Designing a minibinder against a RES domain protein

The starting design is a 90-residue minibinder that lays its second helix against a RES domain-containing protein from Verrucomicrobiota, with support from its first and third helices.

Target sequence: MISAWRIVQSHWAERAFDGEGARLYGGRWNPVGSPVVYLADTRALAALETLVHAEGSLRHVRYVRYEVSFAKQLVETADLSGVAEVMKGCMVSPRTQAVGTAWLARGSQPVLEVRSAIIPEEPNYLLNPRHPRFDRIKIGKAEPFAFDPRLK

Starting binder: ETAPVRLIRTFARFAARHGLEVVLDEEAQTVRVRSADGNVIELPVTQLAGKLHYNLQNYAPDDPDRDRNAFRATARYLRRLLRAAARAAQ

In silico complex, binder last:
């Protein structure tokens, strides 16, 4: 079993796993049009990824955190050899989005392992909420999460 | 007019009052952003709209300062991208 973590603003907790934000606006690893859910390998990485997207104080923002668990056999590992440099950029690249497009088109596994753009040595995971085996993914309860007040 | 484009047009009016020219190209689905000191970046419509959407989610839907605070945060984001682009051009 693999555990991964997702942190979302608490106002949107009921929509944390429908992939709608990624479908509407795209993400680093998916183009517009496909629902995708982004997870981090550790609680700390999930928090760091949330923090780098903050453009001001977080003291007023309330979050929830989810533990997400899935069998290792549900995971496909992305081939990132051609995108190692571009995946770390501030601008989202069509080249990293093509990795997600190919995964979604294959449809072989509900989970894709990629790398963190922030800490490339560590994995992130993508979920396809429309995959037939998505129901094999265990989504834990929403738990309140707050950043340490010494941060932002 | 799509929701991402509408959001960017609303933001562009705010940004102009704060020294950022935001010009949307609907056909190309890109946004050009120019700071008062002349630095320029170009980014996809979906990237800017996604950031605006994310920043709006930091506030309660009925917060009277929601748009203003989210737009300020987005302006800070764009200025950070402009600075990064200016350094890369050096």
């Amino acid at each position: 079993m693999i555990s991964a973590w997702r942190i979302v603003q608490s106002h949107w907790a009921e929509r944390a796993f429908d992939g709608e934000g990624a479908r509407l606006y795209g993400g680093r690893w998916n183009p517009v049009g496909s629902p995708v859910v982004y997870l981090a390998d550790t609680r700390a990485l999930a928090a760091l990824e949330t923090l780098v997207h903050a453009e001001g104080s977080l003291r007023h923002v309330r979050y929830v955190r989810y533990e997400v668990s899935f069998a290792k056999q549900l995971v496909e590992t992305a081939d990132l050899s051609g995108v190692a440099e571009v995946m770390k950029g501030c601008m989202v690249s069509p080249r990293t989005q093509a990795v997600g497009t190919a995964w979604l088109a294959r449809g072989s596994q509900p989970v894709l392992e990629v790398r963190s753009a922030i800490i490339p040595e560590e994995p992130n995971y993508l979920l396809n909420p429309r995959h037939p085996r998505f129901d094999r993914i265990k989504i834990g309860k929403a738990e309140p999460f707050a950043f340490d007040p010494r941060l932002k | 007019e799509t929701a991402p484009v509408r959001l960017i047009r609303t933001f562009a009016r705010f940004a102009a009052r704060h020294g950022l020219e935001v010009v949307l190209d609907e056909e190309a689905q890109t946004v050009r952003v120019r700071s008062a000191d002349g630095n320029v970046i170009e980014l996809p419509v979906t990237q800017l709209a996604g950031k605006l959407h994310y920043n709006l989610q930091n506030y309660a839907p009925d917060d009277p300062d929601r748009d203003r605070n989210a737009f300020r945060a987005t302006a800070r984001y764009l200025r950070r991208l402009l600075r990064a682009a200016a350094r890369a051009a050096q």

All structures here, and the effects of all swaps, are computed rather than measured. Residues belong to the binder unless marked as the target's.

Pro4, Thr46, Ala49 and His53 gather around the target's Tyr25, while Gln47 rests on the target's Met91 and Val92. Lys51 and Arg80 form salt bridges with the target's Glu55. Tyr54 and Asn58 hydrogen-bond to the target's Gln9, and Gln57 lies against the target's Trp12.

1. Does swapping glycine 50 to alanine, asparagine 58 to histidine and arginine 76 to serine weaken binding? Yes, it is predicted to. Asn58 had bonded to the target's Gln9 and Arg76 to the backbone of the target's Glu55, while Gly50 grazed the target's Tyr25. The mutant cannot be placed reliably, and no one swap can be blamed.

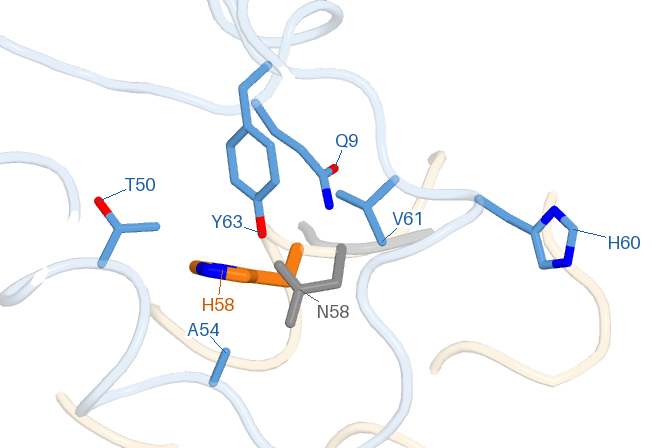
Asparagine 58 to histidine near the target's Gln9 and Val61, with the old side chain gray, the new one orange and target residues blue. Each close-up shows one of several predicted models, with close polar atoms joined by dashes; the text goes by what most predictions agree on, which may be fewer bonds.

2. After valine 23 to threonine, asparagine 58 to leucine and alanine 75 to valine, does binding go down? No, the prediction stays about level. Positions 23 and 75 make no lasting target contact. Leu58 still touches the target's Val61, but its nonpolar side chain cannot bond to the target's Gln9. New backbone bonds to the target's His60 and Trp12 may compensate. We keep the starting design.

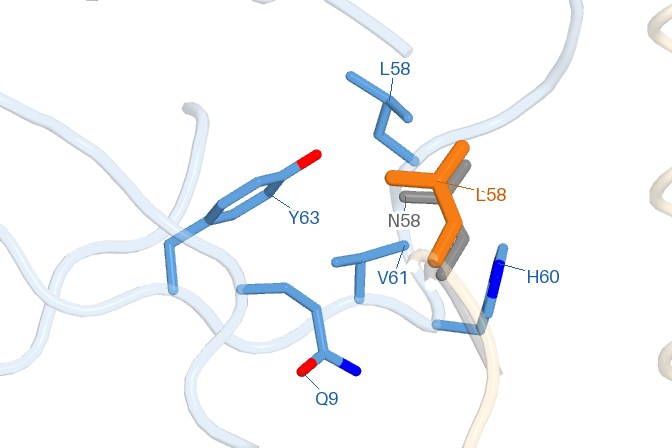
Asparagine 58 to leucine, with the target's Gln9, His60 and Val61.

3. Is binding gained or reduced with glutamine 57 to methionine? Neither; it is computed to be much the same. Late in the second helix, methionine keeps the contact with the target's Trp12 and also reaches the target's His11. The extra contact brings no evident benefit here, and the swap is left out.

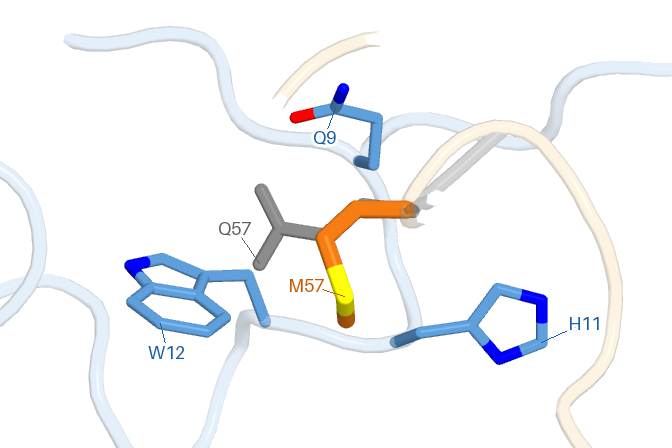
Glutamine 57 to methionine, with the target's Gln9, His11 and Trp12.

4. Do alanine 49 to isoleucine, alanine 60 to asparagine and arginine 76 to tryptophan weaken binding? Yes, predicted binding falls sharply, and no dependable bound arrangement emerges. Ala49 had sat against the target's Tyr25, Ala60 near its His11, and Arg76 on its Glu55 backbone. All the replacements are bulkier, so crowding is a possible cause.

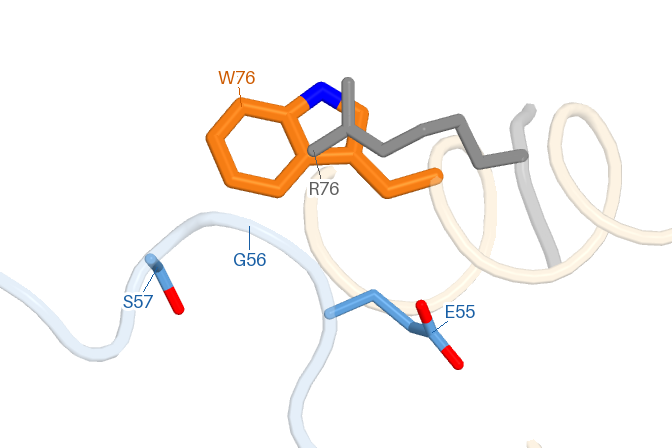
Arginine 76 to tryptophan, with the target's Glu55, Gly56 and Ser57.

5. After tyrosine 59 to alanine, does binding go down? No, it is expected to stay roughly level. This loop position gives up its hydrogen bond and packing with the target's His60, and nearby contacts shift. The ring seems dispensable, but with no gain the starting design stays.

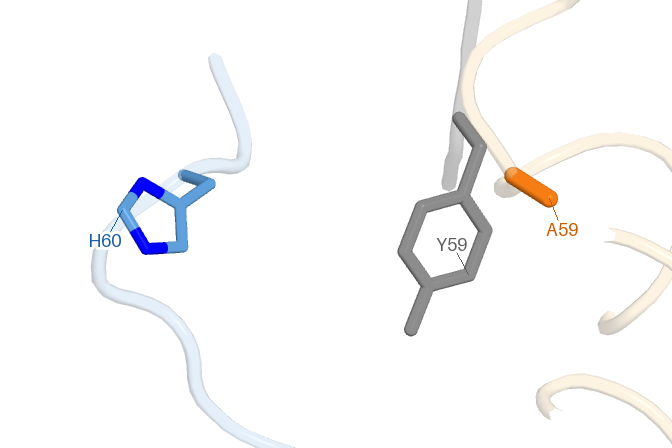
Tyrosine 59 to alanine, with the target's His60.

6. Is binding gained or reduced with threonine 46 to valine, glutamine 47 to aspartate and asparagine 58 to aspartate? Gained, in the prediction, and this mutant becomes the best design so far. Position 46 moves from the target's Tyr25 and Val32 to its Gly26 and Val92, plausibly a good setting for nonpolar valine. Asp47 retains a bond to the backbone of the target's Val92, and Asp58 one to the target's Gln9. The first helix now reaches the target's Leu24. This mutant alone cannot tell us which swap helps.

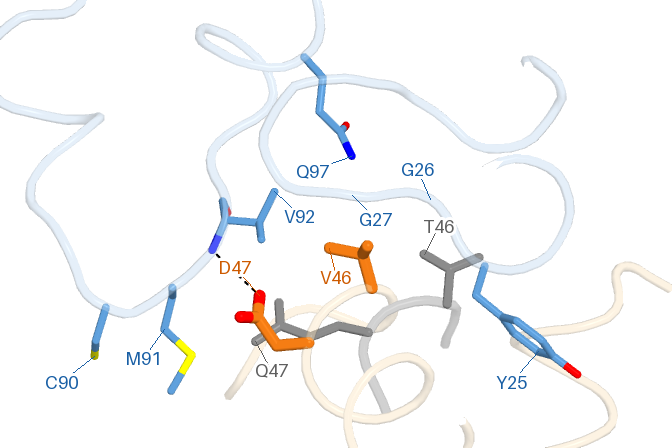
Glutamine 47 to aspartate and threonine 46 to valine, with the target's Gly26, Met91 and Val92.

7. Does returning valine 46 to threonine weaken binding? Yes, the predicted loss is large, and the binder's placement becomes uncertain. Threonine has nearly valine's shape, with a hydroxyl replacing a methyl. The starting design tolerated it, so the preference for nonpolar contact with the target's Gly26 and Val92 may depend on the new aspartates. Val46 stays.

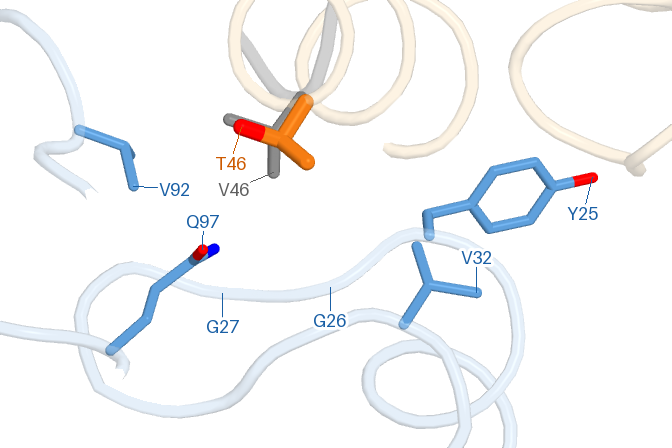
Valine 46 to threonine, with the target's Tyr25, Gly26 and Val92.

8. After aspartate 47 to serine, does binding go down? Yes, modelled binding drops steeply. Serine still bonds to the backbone of the target's Val92 but loses the packing against that residue and the target's Met91. The hydrogen bond alone appears insufficient: aspartate and glutamine are both long enough to pack as well. Asp47 stays.

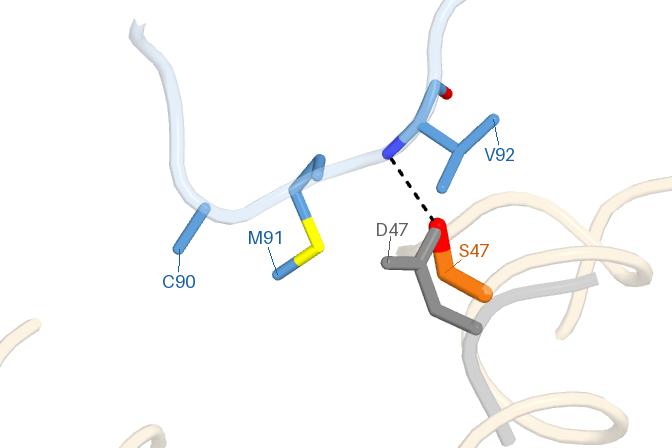
Aspartate 47 to serine, with the target's Cys90, Met91 and Val92.

9. Is binding gained or reduced with glutamine 57 to methionine in this newer design? Gained, by a wide predicted margin, making this the best design so far. Both residues lie against the target's Gln9 and Trp12 and make a backbone bond to the latter, so the contacts do not explain the gain. Methionine may suit the aromatic ring, but its neutral result in mutant 3 suggests that the benefit depends on the swaps adopted since.

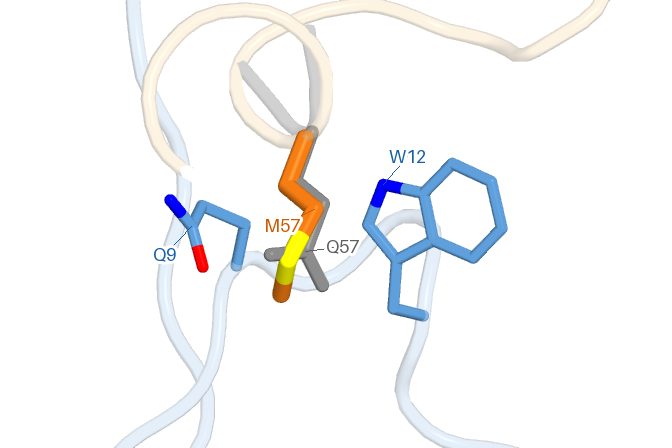
Glutamine 57 to methionine, with the target's Gln9 and Trp12.

10. Do proline 4 to valine, methionine 57 to proline and proline 61 to alanine weaken binding? Yes, severely in the prediction, which yields no trustworthy complex. Pro4 had touched the target's Tyr25 and Met57 its Gln9 and Trp12, while Pro61 only brushed its His11. Proline lacks a backbone amide hydrogen and could distort the second helix, though the other swaps may contribute.

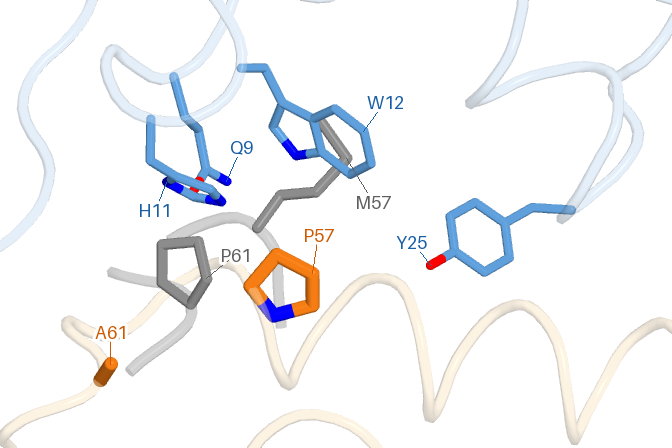
Methionine 57 to proline and proline 61 to alanine, with the target's Gln9, His11 and Trp12.

11. After leucine 7 to threonine, leucine 43 to serine and alanine 60 to methionine, does binding go down? Yes, computed binding goes far down, leaving the fit unresolved. The original residues met the target's Tyr25, Met91 and His11, respectively. Trading leucines for small polar residues probably removes hydrophobic support, and methionine may crowd the loop.

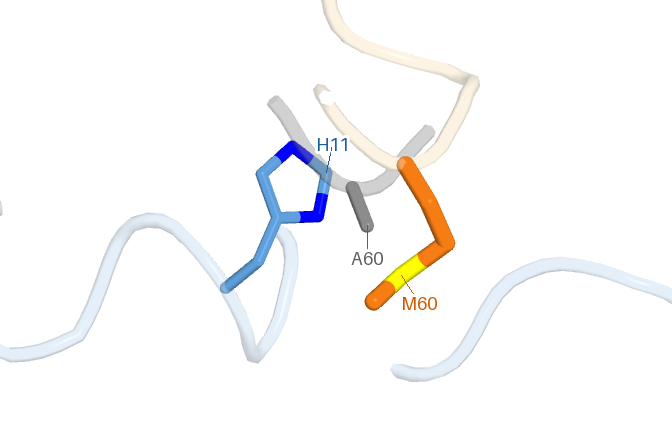
Alanine 60 to methionine, with the target's His11.

12. Is binding gained or reduced with asparagine 39 to aspartate? Neither; the prediction is essentially unchanged. This third-strand position has no persistent target contact before or after, so the new charge presumably finds nothing to act on. The swap is not kept.

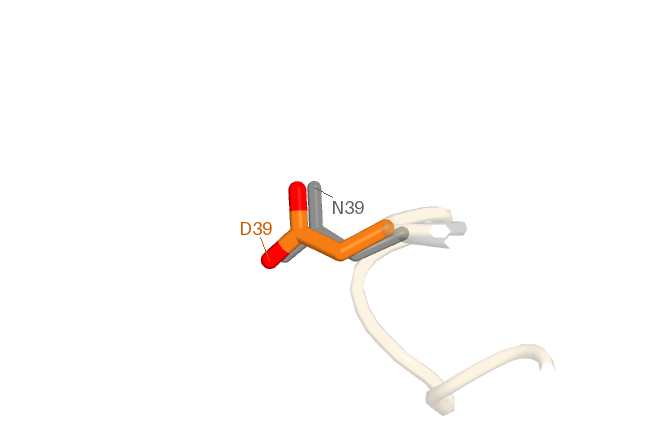
Asparagine 39 to aspartate, with no target residue close enough to draw.

13. Do valine 45 to leucine, asparagine 69 to leucine and threonine 74 to isoleucine weaken binding? No, they strengthen predicted binding and give the best design so far. Of these positions, only 74, in the third helix, gains a target contact, with isoleucine perhaps resting on the carbon stem of the target's Glu55. Elsewhere, Tyr54 reaches the target's Ala54, Asn55 bonds to the backbone of the target's His53, and Lys51 shifts its bond from there to the target's Val52. The helix may be better seated, but the credit belongs to the group.

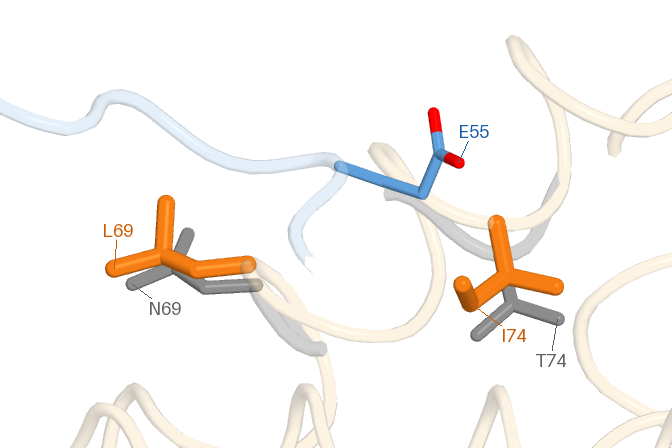
Threonine 74 to isoleucine and asparagine 69 to leucine, with the target's Glu55.

14. After alanine 3 to valine, leucine 43 to phenylalanine and asparagine 55 to glutamine, does binding go down? Yes, it is predicted to fall a long way. Val3 keeps the target's Tyr25 but loses its Leu24, and Phe43 only skims the target's Met91, where leucine packed. Gln55 holds the target's Glu55 but loses the bond to its His53 backbone. Each larger side chain makes less contact, suggesting that fit matters more than bulk.

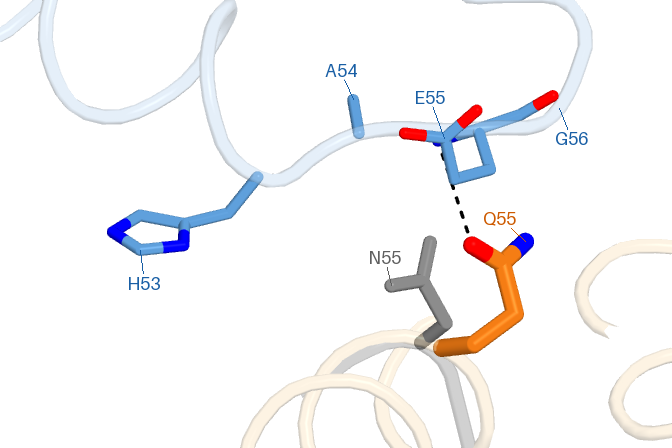
Asparagine 55 to glutamine, with the target's His53, Ala54 and Glu55.

15. Is binding gained or reduced with alanine 3 to valine, leucine 43 to tyrosine and lysine 51 to leucine? Greatly reduced, as modelled, with no clear docking position. Leucine can supply neither Lys51's salt bridge to the target's Glu55 nor its bond to the backbone of the target's Val52. That is a likely cost, but positions 3 and 43 also change, as in the previous mutant.

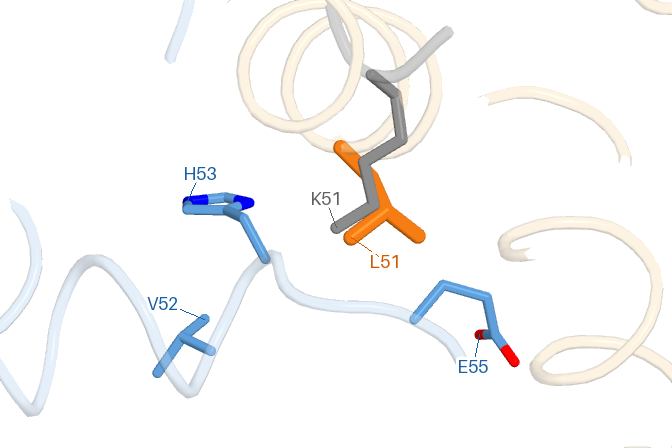
Lysine 51 to leucine, with the target's Val52, His53 and Glu55.

16. Do alanine 3 to leucine, histidine 53 to arginine and asparagine 55 to isoleucine weaken binding? Yes, the expected loss is large, and the new contacts cannot be read with confidence. The binder's Ala3 and His53 had both leaned on the target's Tyr25, and longer side chains may fit poorly there. Isoleucine also lacks the amide with which Asn55 bonded to the target's backbone.

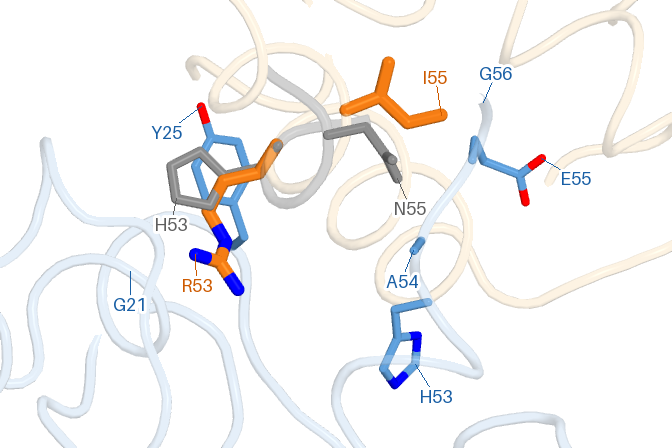
Asparagine 55 to isoleucine and histidine 53 to arginine, with the target's Tyr25, His53 and Glu55.

17. After leucine 43 to histidine, does binding go down? No, predicted binding holds about level. Histidine sits against the target's Met91 as leucine does, so this strand position apparently accepts some polarity when packing survives. Leu43 is retained.

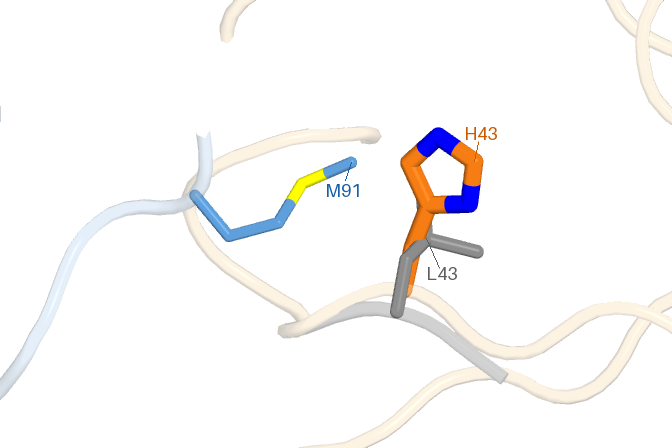
Leucine 43 to histidine, with the target's Met91.

18. Is binding gained or reduced with alanine 3 to glutamine, proline 4 to alanine and lysine 51 to glutamine? Heavily reduced in the prediction, with no convincing placement. Ala3 and Pro4 had covered the target's Leu24 and Tyr25, and neutral glutamine cannot replace the salt bridge to the target's Glu55. Either site, or both, could account for the loss.

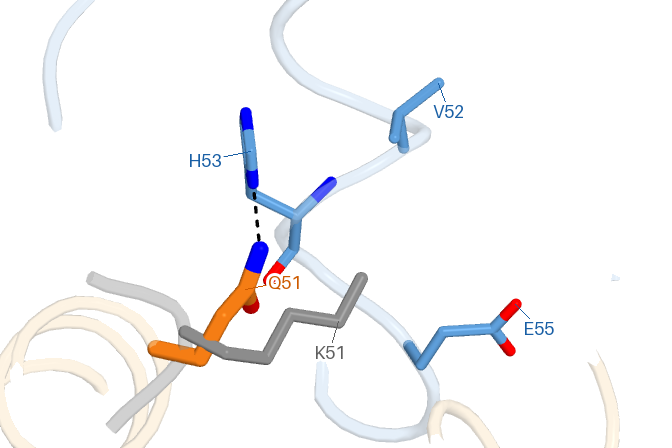
Lysine 51 to glutamine, with the target's Val52, His53 and Glu55.

The best design overall is mutant 13, predicted to bind far better than the start. It carries Leu45, Val46, Asp47, Met57, Asp58, Leu69 and Ile74.

Final binder: ETAPVRLIRTFARFAARHGLEVVLDEEAQTVRVRSADGNVIELPLVDLAGKLHYNLMDYAPDDPDRDRLAFRAIARYLRRLLRAAARAAQ

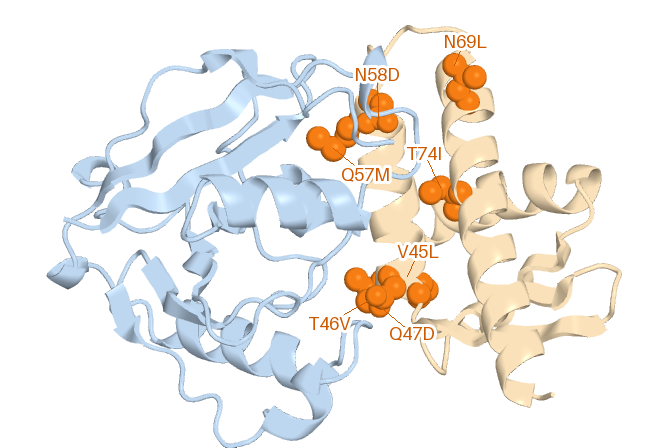
The whole final complex, with the target pale blue, the binder pale orange and side chains that differ from the start as orange spheres.

What, then, does this target want? The predictions favor a second helix with nonpolar valine at 46 against the target's Gly26 and Val92, a residue at 47 that both packs and hydrogen-bonds, as aspartate does, and, in that setting, methionine at 57 against the target's Trp12. Single swaps support each choice.

Less directly, they favor surrounding the target's Glu55 with positive Lys51 and Arg80 and with packing from Ile74 and Tyr77. They also favor a short amide at 55 to bond with the target's backbone, Tyr54 and Asp58 at the target's Gln9, and a close fit of Ala3, Pro4, Leu7 and His53 around the target's Tyr25. Leucine or histidine serves at 43.

They argue against threonine at 46 and serine at 47 and, on the weaker evidence of combined swaps, against proline at 57, a neutral residue at 51, replacing Arg76, or added bulk at 3 and 55.